Designing a nanobody against a CENP-V/GFA domain protein

An arginine sits on a strand of the target, a CENP-V/GFA domain-containing protein from Sphingomonadales, at a site rich in tyrosines and acidic side chains. All structures and outcomes here are predicted by a model, and none comes from an experiment.

Target sequence: MTEAVRHASCRCGQVRMTCTGEPIRVSVCHCRECKARSGSAFAAQVRFPAGQVRINGEEKAKMWQYTGASGNTADFFFCGTCGSGVWYRARPYHDAYAIPLGNFEPGHGFVPDYSVYEERMEPWVSIAGDGIEHYD

Starting nanobody: EVQLVESGGGLVQPGGSLRLSCAASGFTFSRYEMSWVRQAPGKGLEWVSYISNRRGITNYADSVKGRFTISRDNSKNTLYLQMNSLRAEDTASYYCARDDLRDEGFGVWGQGTLVTVSS

Modelled complex:
């Protein structure tokens, strides 16, 4: 059986993620924290089970830990050389890597399952696609 | 009001089996991804299993892989965990958790059902 393989990296290529099979989900988030984290009008990320992700160059990544209002923590990793965010992991949430969608090489084929916090979506943004569920 | 209610826990011998159920109400169950999380006495929370709604994907912690099976019946608004080949290490309170579709963890929890594995 042949599973899909997708590749993602930081901007300089030193931190690389190889993802096999299908992700748990693909999401877009318009909340303030995700905008601040990504530096974008919204964040888009792909979540894979940890066993489906192989990381090369992880020693070149730096980590910043965030604790949310709920008390849950997430560890955000970024390339120490070029600054690109590369993955994050929430605890104790299902041993998984969340990888910025924009870090994947072209042709990955990901389409969002969800677009959340749309009450905070920038007024010029629209998330289009059949089958995408929209949430405020 | 959103509710998750676990049931099916109890005392079982090592090597035995149990099936846990989680009844969901107050929300559209079929729209949410679900997990089982457990807490052994005196320990922190440990994620056990995940089932997606949209992608047909299940996943398991290494400690239970091959022994536990997560499933759901959207017509009955119910999440299940079939636990086989139980070990003393599986003794814990088991919680049903709804993924609120965010990366901050689980937003809705049940009260738990106790599973005790001992001779």
């Amino acid at each position: 059986m042949t599973e899909a393989v997708r590749h993602a990296s930081c901007r300089c290529g030193q931190v690389r993620m190889t993802c096999t099979g299908e992700p748990i989900r693909v999401s877009v988030c318009h909340c303030r924290e995700c905008k601040a984290r990504s530096g974008s009008a919204f964040a888009a990320q792909v979540r894979f089970p940890a066993g489906q992700v192989r990381i090369n160059g992880e020693e070149k990544a730096k980590m910043w830990q965030y604790t949310g209002a709920s008390g849950n923590t997430a560890d955000f990793f970024f390339c120490g050389t070029c600054g690109s965010g590369v993955w994050y992991r929430a605890r104790p949430y299902h041993d998984a890597y969340a990888i910025p969608l924009g870090n994947f090489e072209p042709g990955h084929g990901f389409v969002p399952d969800y677009s959340v916090y749309e009450e905070r979506m920038e007024p010029w943004v629209s998330i289009a696609g059949d089958g995408i569920e929209h949430y405020d | 009001e959103v509710q998750l209610v676990e049931s099916g826990g109890g005392l079982v011998q090592p090597g035995g089996s149990l099936r846990l159920s989680c009844a969901a109400s107050g929300f559209t169950f079929s729209r949410y991804e679900m997990s089982w999380v457990r807490q052994a006495p005196g320990k922190g929370l440990e994620w056990v299993s995940y089932i997606s709604n949209r992608r047909g994907i299940t996943n398991y912690a290494d400690s239970v892989k091959g022994r536990f099976t997560i499933s759901r019946d959207n017509s009955k608004n119910t999440l299940y965990l079939q636990m086989n080949s139980l070990r003393a290490e599986d003794t814990a309170s088991y919680y049903c958790a709804r993924d609120d579709l965010r990366d901050e963890g689980f937003g809705v929890w049940g009260q738990g059902t106790l599973v005790t594995v001992s001779s």

Numbering is sequential along each chain, with no antibody scheme. That arginine, target Arg25, initially forms salt bridges with nanobody Glu33 in CDR1 and Asp99 and Asp103 in CDR3, while CDR2 lies against target Ile24 and Tyr114. Each design changes the baseline, meaning the best nanobody so far, and is compared with it.

Is there any binding penalty from Arg54 to Thr, Asp103 to Tyr and Glu104 to Gln?

Prediction: Yes, a penalty, so the starting nanobody stays. Arg54 pairs with target Glu133, and Asp103 with target Arg25 and Arg47, whereas Glu104 only grazes the target. The variant cannot be placed reliably, but neutral replacements cannot make those salt bridges, a plausible cost.

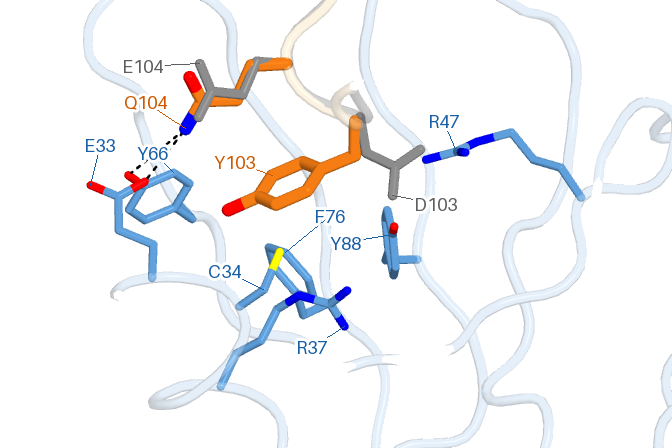
Asp103 to Tyr and Glu104 to Gln with target Arg47 and Tyr88; old side chains are gray, new ones orange and target residues blue. Throughout, dashed lines are the polar contacts of just the one model drawn; some don't hold up in repeat predictions, and the text doesn't count them.

Does binding survive Arg31 to Ser, Arg54 to Lys and Asp100 to Ser intact?

Prediction: Yes, and it improves, making this the baseline. Lys54 keeps the salt bridge to target Glu133 and adds a hydrogen bond to the backbone of target Gly131. Ser31 only brushes target Tyr135, where arginine packed, and neither residue at 100 makes lasting contact. Nanobody Asn53 and Arg55 gain hydrogen bonds, so a better-seated CDR2 may outweigh Asp103's lost bridge to target Arg25.

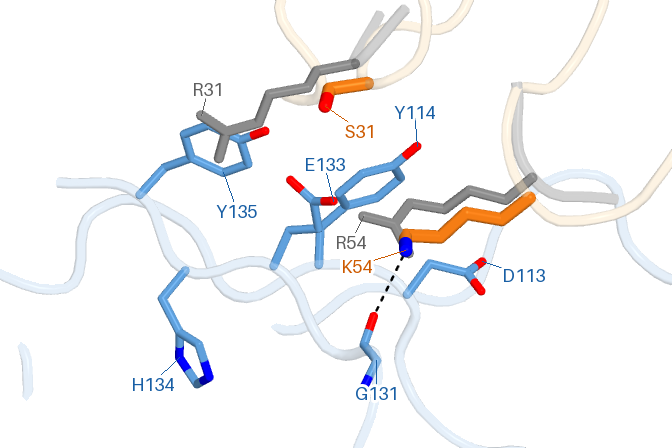
Arg54 to Lys and Arg31 to Ser, with target Gly131, Glu133 and Tyr135.

Should Leu101 to Val with Phe106 to Trp be considered a gain-of-binding design?

Prediction: No, it loses binding and is dropped. Leu101 rests against target Tyr114 and Tyr135, and Phe106 against target Tyr93. Both replacements remain hydrophobic, and with no dependable structure the contacts do not explain the loss.

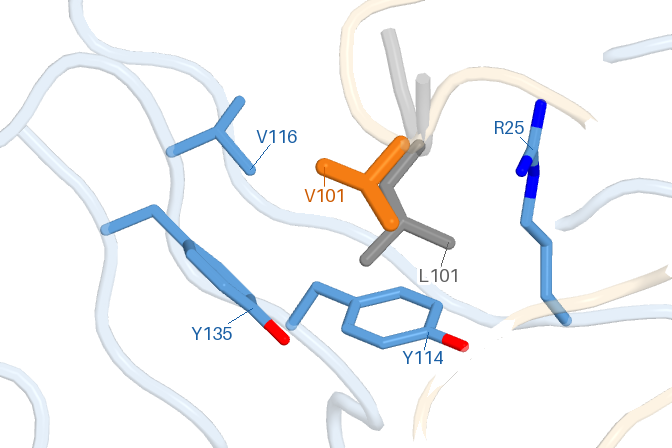
Leu101 to Val, with target Tyr114, Val116 and Tyr135.

Relative to the baseline, do Lys54 to Asp, Ile57 to Thr and Asp103 to Pro give a tighter or a looser binder?

Prediction: Far looser, and the baseline stands. No clear binding mode emerges. Aspartate at 54 could repel target Glu133, threonine offers target Ile24 less hydrophobic surface, and proline cannot reproduce Asp103's bonds to target Arg47 and Tyr88.

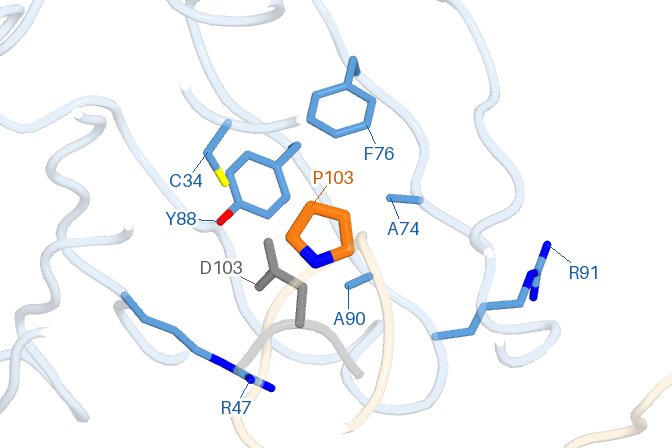
Asp103 to Pro, with target Arg47, Tyr88 and Ala90.

Do Leu101 to Pro, Arg102 to Lys and Glu104 to Pro carry a binding penalty?

Prediction: Yes, and none is kept. Leu101 lies on target Tyr114 and Tyr135, Arg102 bonds to the backbone of target Asp136, and Glu104 bonds to target Asn72 and Tyr117. The new arrangement is uncertain, but proline restricts the backbone and lacks an amide hydrogen, so this combination may distort CDR3.

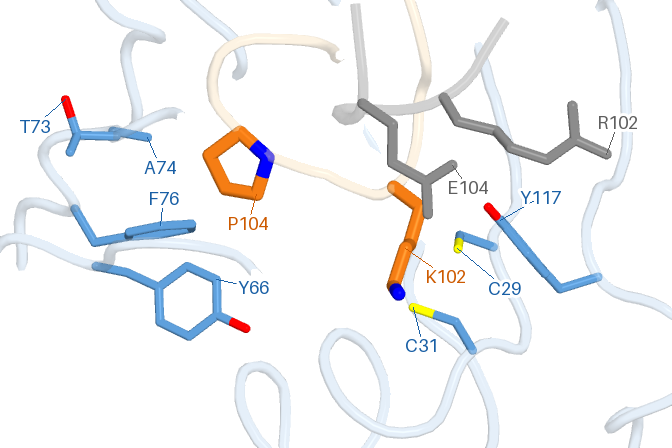
Arg102 to Lys and Glu104 to Pro, with target Phe76 and Tyr117.

Does binding withstand Tyr50 to Asn, Asp103 to Leu and Phe106 to His?

Prediction: No, it weakens greatly, and the baseline holds. Tyr50 contacts target Ile24 and His94, and Phe106 contacts target Tyr93. Polar replacements may suit those surfaces poorly, while leucine forfeits Asp103's bridge to target Arg47, though no trustworthy structure confirms either idea.

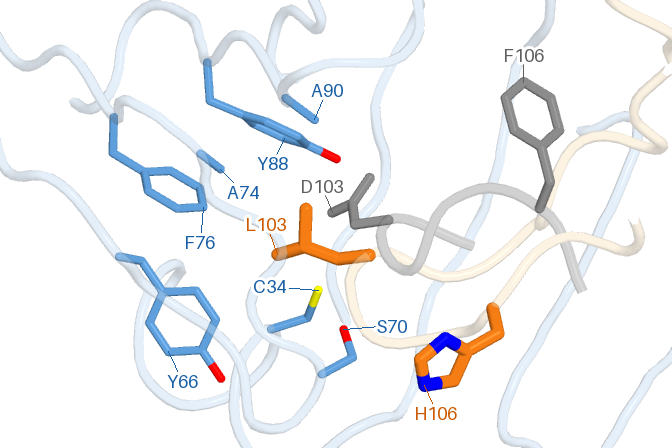
Asp103 to Leu and Phe106 to His, with target Tyr88 and Ala90.

Do Ile57 to Val, Asp99 to Leu and Leu101 to Pro amount to a gain of binding?

Prediction: No, binding is about the same, and the baseline is retained. Val57 still touches target Ile24. Leu99 gives up aspartate's links to target Arg25 and His94, while Pro101 leaves target Tyr114, keeps Tyr135 and bonds to Arg25 through its backbone. That bond and a new bridge from nanobody Arg102 to target Glu119 may compensate.

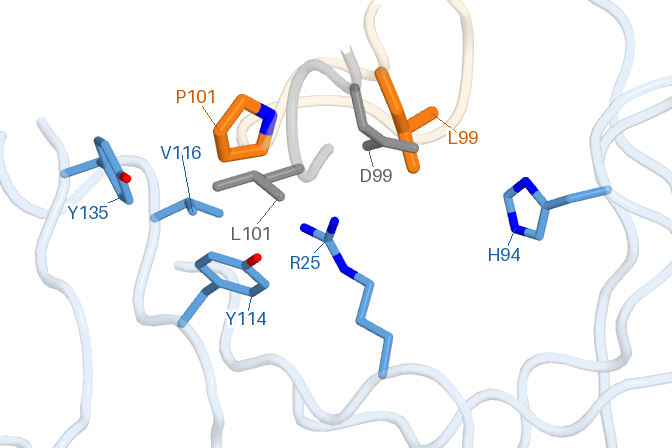
Leu101 to Pro and Asp99 to Leu, with target Arg25, His94 and Tyr135.

Is the nanobody a tighter or a looser binder with Tyr50 to Thr, Ile57 to Val and Phe106 to Trp?

Prediction: Far tighter, and it becomes the baseline. Thr50 stays against target Ile24, shedding tyrosine's hydrogen bond there and its contact with target His94. Val57 adds target Pro23 and Pro49 to Glu22 and Ile24, and nanobody Ser52 also reaches target Ile24. Trp106 takes over the contact with target Tyr93. Less bulk may let CDR2 settle closer, although no single change can be credited.

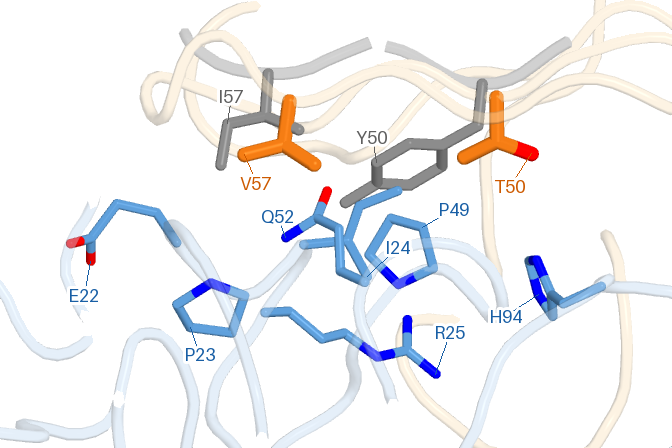
Ile57 to Val and Tyr50 to Thr, with target Pro23, Ile24 and Pro49.

Any binding penalty from Thr50 to Tyr and Leu101 to Val?

Prediction: Yes, a large one, so both are discarded. The variant has no convincing placement. Restoring the ring may crowd the surface around target Ile24 just as valine shortens the reach toward target Tyr114 and Tyr135. The third design, which also lost ground, shares Tyr50, Val101 and Trp106.

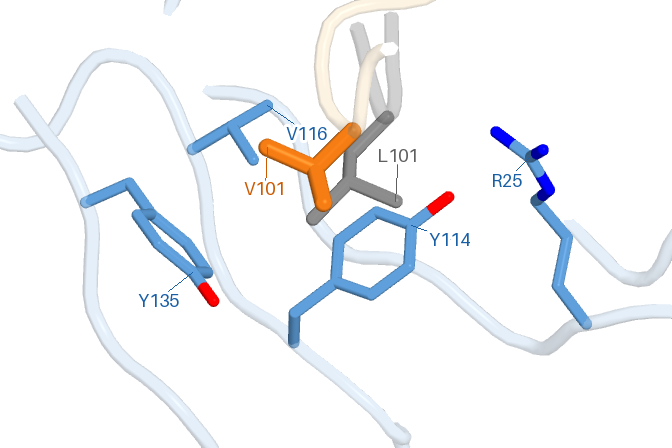
Leu101 to Val, with target Arg25, Tyr114 and Tyr135.

Does binding come through Ser31 to Tyr and Arg55 to Gly intact?

Prediction: No, it weakens sharply, leaving the baseline in place. Ser31 hydrogen-bonds to target Tyr114 and Glu133, where a ring may not fit. Glycine removes Arg55's bridge to target Asp113 and its packing against target Pro23 and Ile24. The new complex is too uncertain to tell which matters more.

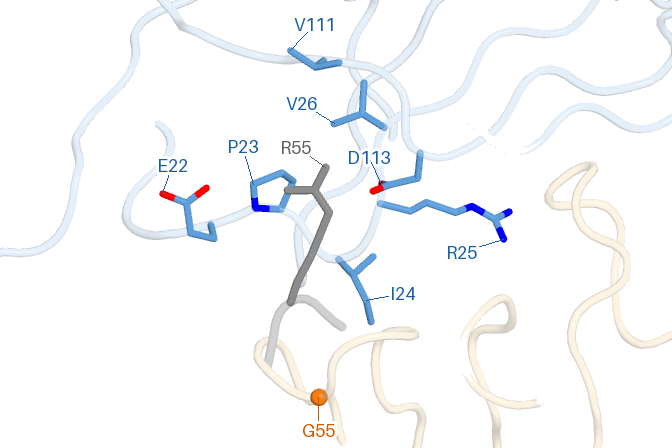
Arg55 to Gly, overlaid on the baseline's pose, with target Pro23, Ile24 and Asp113.

Should Asn53 to Met, Arg102 to Leu and Glu104 to Ile count as a gain of binding?

Prediction: No, they bring a large loss and are set aside. The old side chains hydrogen-bond to target Tyr114, the Asp136 backbone and Tyr117, respectively. No reliable complex results, perhaps because hydrophobic replacements leave those polar partners unsatisfied.

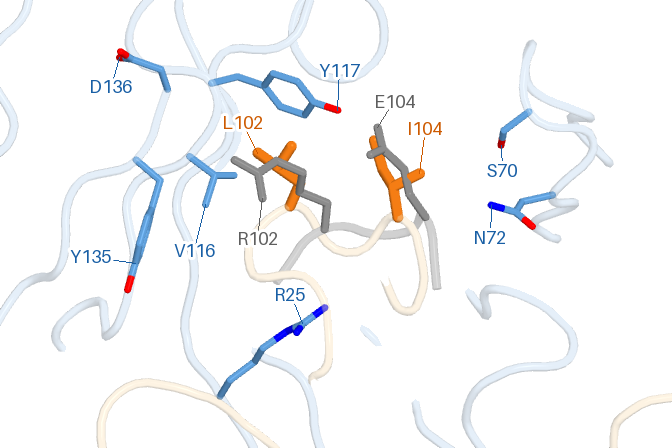
Glu104 to Ile and Arg102 to Leu, overlaid on the baseline's pose, with target Tyr117 and Asp136.

Compared with the baseline, is binding tighter or looser after Thr50 to Ile, Val57 to Ile and Asp99 to Gln?

Prediction: Far looser, so nothing carries forward. Ile50 touches target His94 instead of Ile24, Ile57 keeps valine's partners, and Gln99 loses the bridge to target Arg25. Since an earlier design tolerates losing that bridge, the shift at 50 is a reasonable but unproven suspect.

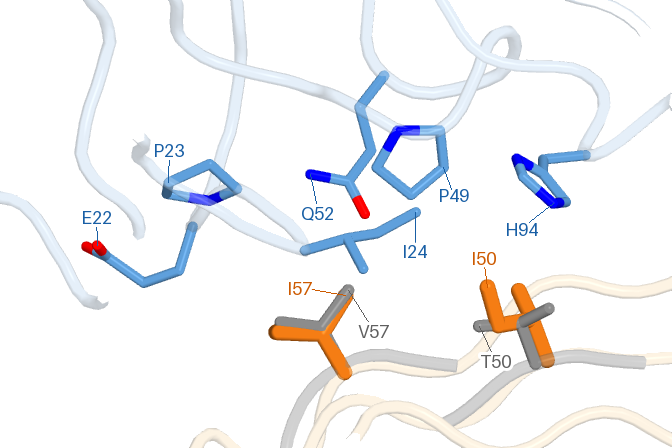
Val57 to Ile and Thr50 to Ile, with target Ile24, Pro49 and His94.

Is there a binding cost to Ser31 to Arg, Glu33 to Leu and Arg102 to Trp?

Prediction: Yes, a heavy one, and the baseline remains. The nanobody sits differently: Arg31 pairs with target Asp136, Leu33 trades the bridge to target Arg25 for contact with target Tyr114 and Tyr135, and Trp102 merely skims target Cys31 and Cys34. Losing the charged anchors at 33 and 102 may drive the move.

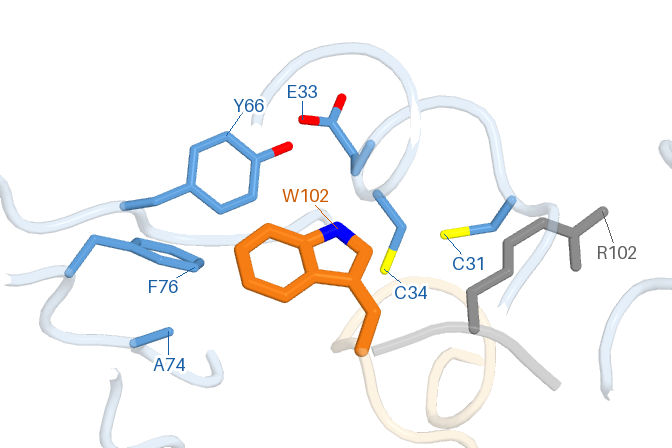
Arg102 to Trp, with the old nanobody overlaid on the new pose, and target Cys31 and Cys34.

Does binding survive Glu33 to Ala, Asn53 to Leu and Trp106 to Phe?

Prediction: No, it falls steeply, and the design is dropped. Its geometry is unresolved, but alanine cannot bridge to target Arg25, leucine's side chain cannot hydrogen-bond to target Tyr114, and phenylalanine offers target Tyr93 a smaller ring. Any of these could contribute.

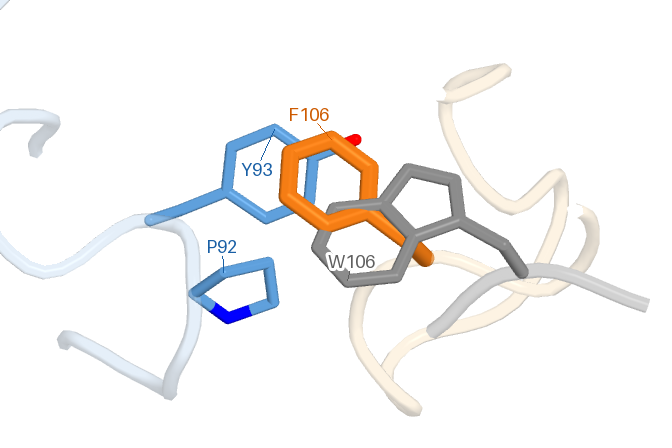
Trp106 to Phe, with target Pro92 and Tyr93.

Is Leu101 to Val with Gly107 to Asp a gain-of-binding design?

Prediction: Yes, it gains binding and becomes the baseline. Val101 adds target Val116 to Tyr114 and Tyr135, while position 107 makes no stable contact either way. Nanobody Asp99 and Asp103 lose their salt bridges, but Glu104 now pairs with target Arg47, and Ser100's backbone bonds to target Arg25. Both earlier Val101 designs carry Tyr50 and Gly107, so valine's value probably depends on context.

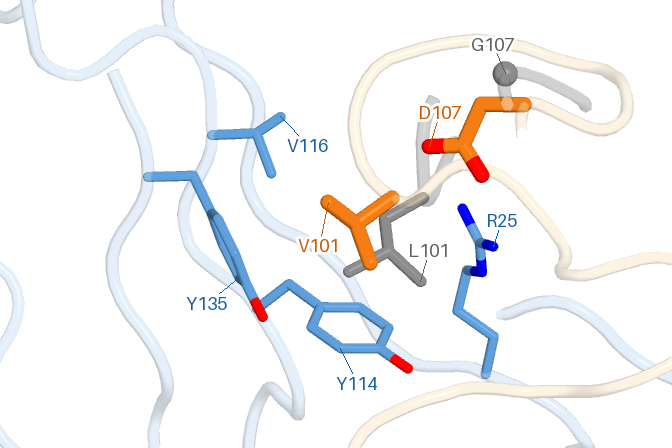
Leu101 to Val and Gly107 to Asp, with target Tyr114, Val116 and Tyr135.

Do Asp99 to Tyr and Asp103 to Asn make a tighter or a looser binder than the baseline?

Prediction: Far looser, and neither is kept. Tyr99 exchanges a hydrogen bond to target His94 for contacts with target Arg25 and Tyr93, and Asn103 loses the bond to target Tyr117. Nanobody Thr50 also leaves target Ile24, and nanobody Ser31 loses its bond to target Glu133, suggesting that the local gains disturb the wider fit.

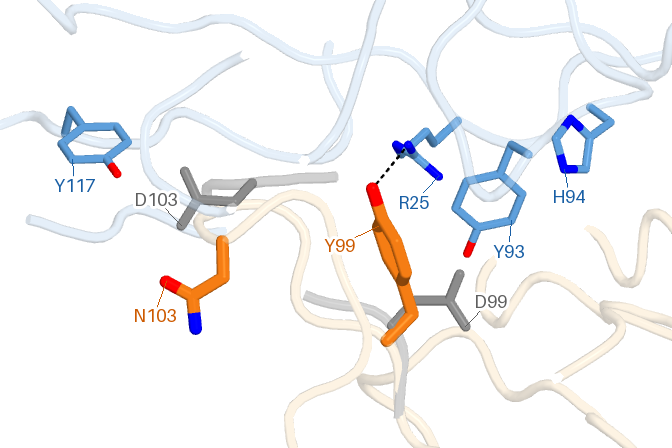
Asp99 to Tyr and Asp103 to Asn, with target Arg25, Tyr93, His94 and Tyr117.

The best design overall is the one that adds Val101 and Asp107 to the earlier Ser31, Thr50, Lys54, Val57, Ser100 and Trp106. It is predicted to bind far better than the start, with a confidently modelled interface.

Final nanobody: EVQLVESGGGLVQPGGSLRLSCAASGFTFSSYEMSWVRQAPGKGLEWVSTISNKRGVTNYADSVKGRFTISRDNSKNTLYLQMNSLRAEDTASYYCARDSVRDEGWDVWGQGTLVTVSS

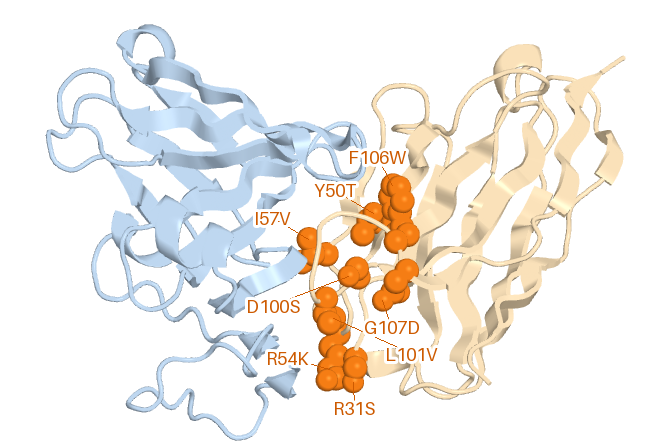
The final complex, target pale blue and nanobody pale orange, with side chains that differ from the start as orange spheres.

The predictions favor a binder that matches this target's charges and fits closely between them. Nanobody Glu33 and Glu104 supply acids for target Arg25 and Arg47, nanobody Arg55 supplies a base for target Asp113, and nanobody Arg102 reaches target Tyr117 and Asp136. Compact side chains at nanobody 50 and 57 suit the patch around target Ile24, and a small polar one at 31 suits target Glu133. Nanobody 101 favors an aliphatic residue beside target Tyr114 and Tyr135, and 106 an aromatic one against target Tyr93.

The predictions disfavor removing the charges at nanobody 33, 55 and 102 to 104, making 53 hydrophobic, or returning bulk to 50. Because every change is tested alongside others, these preferences hold for the combinations tried and remain inferences for any single residue.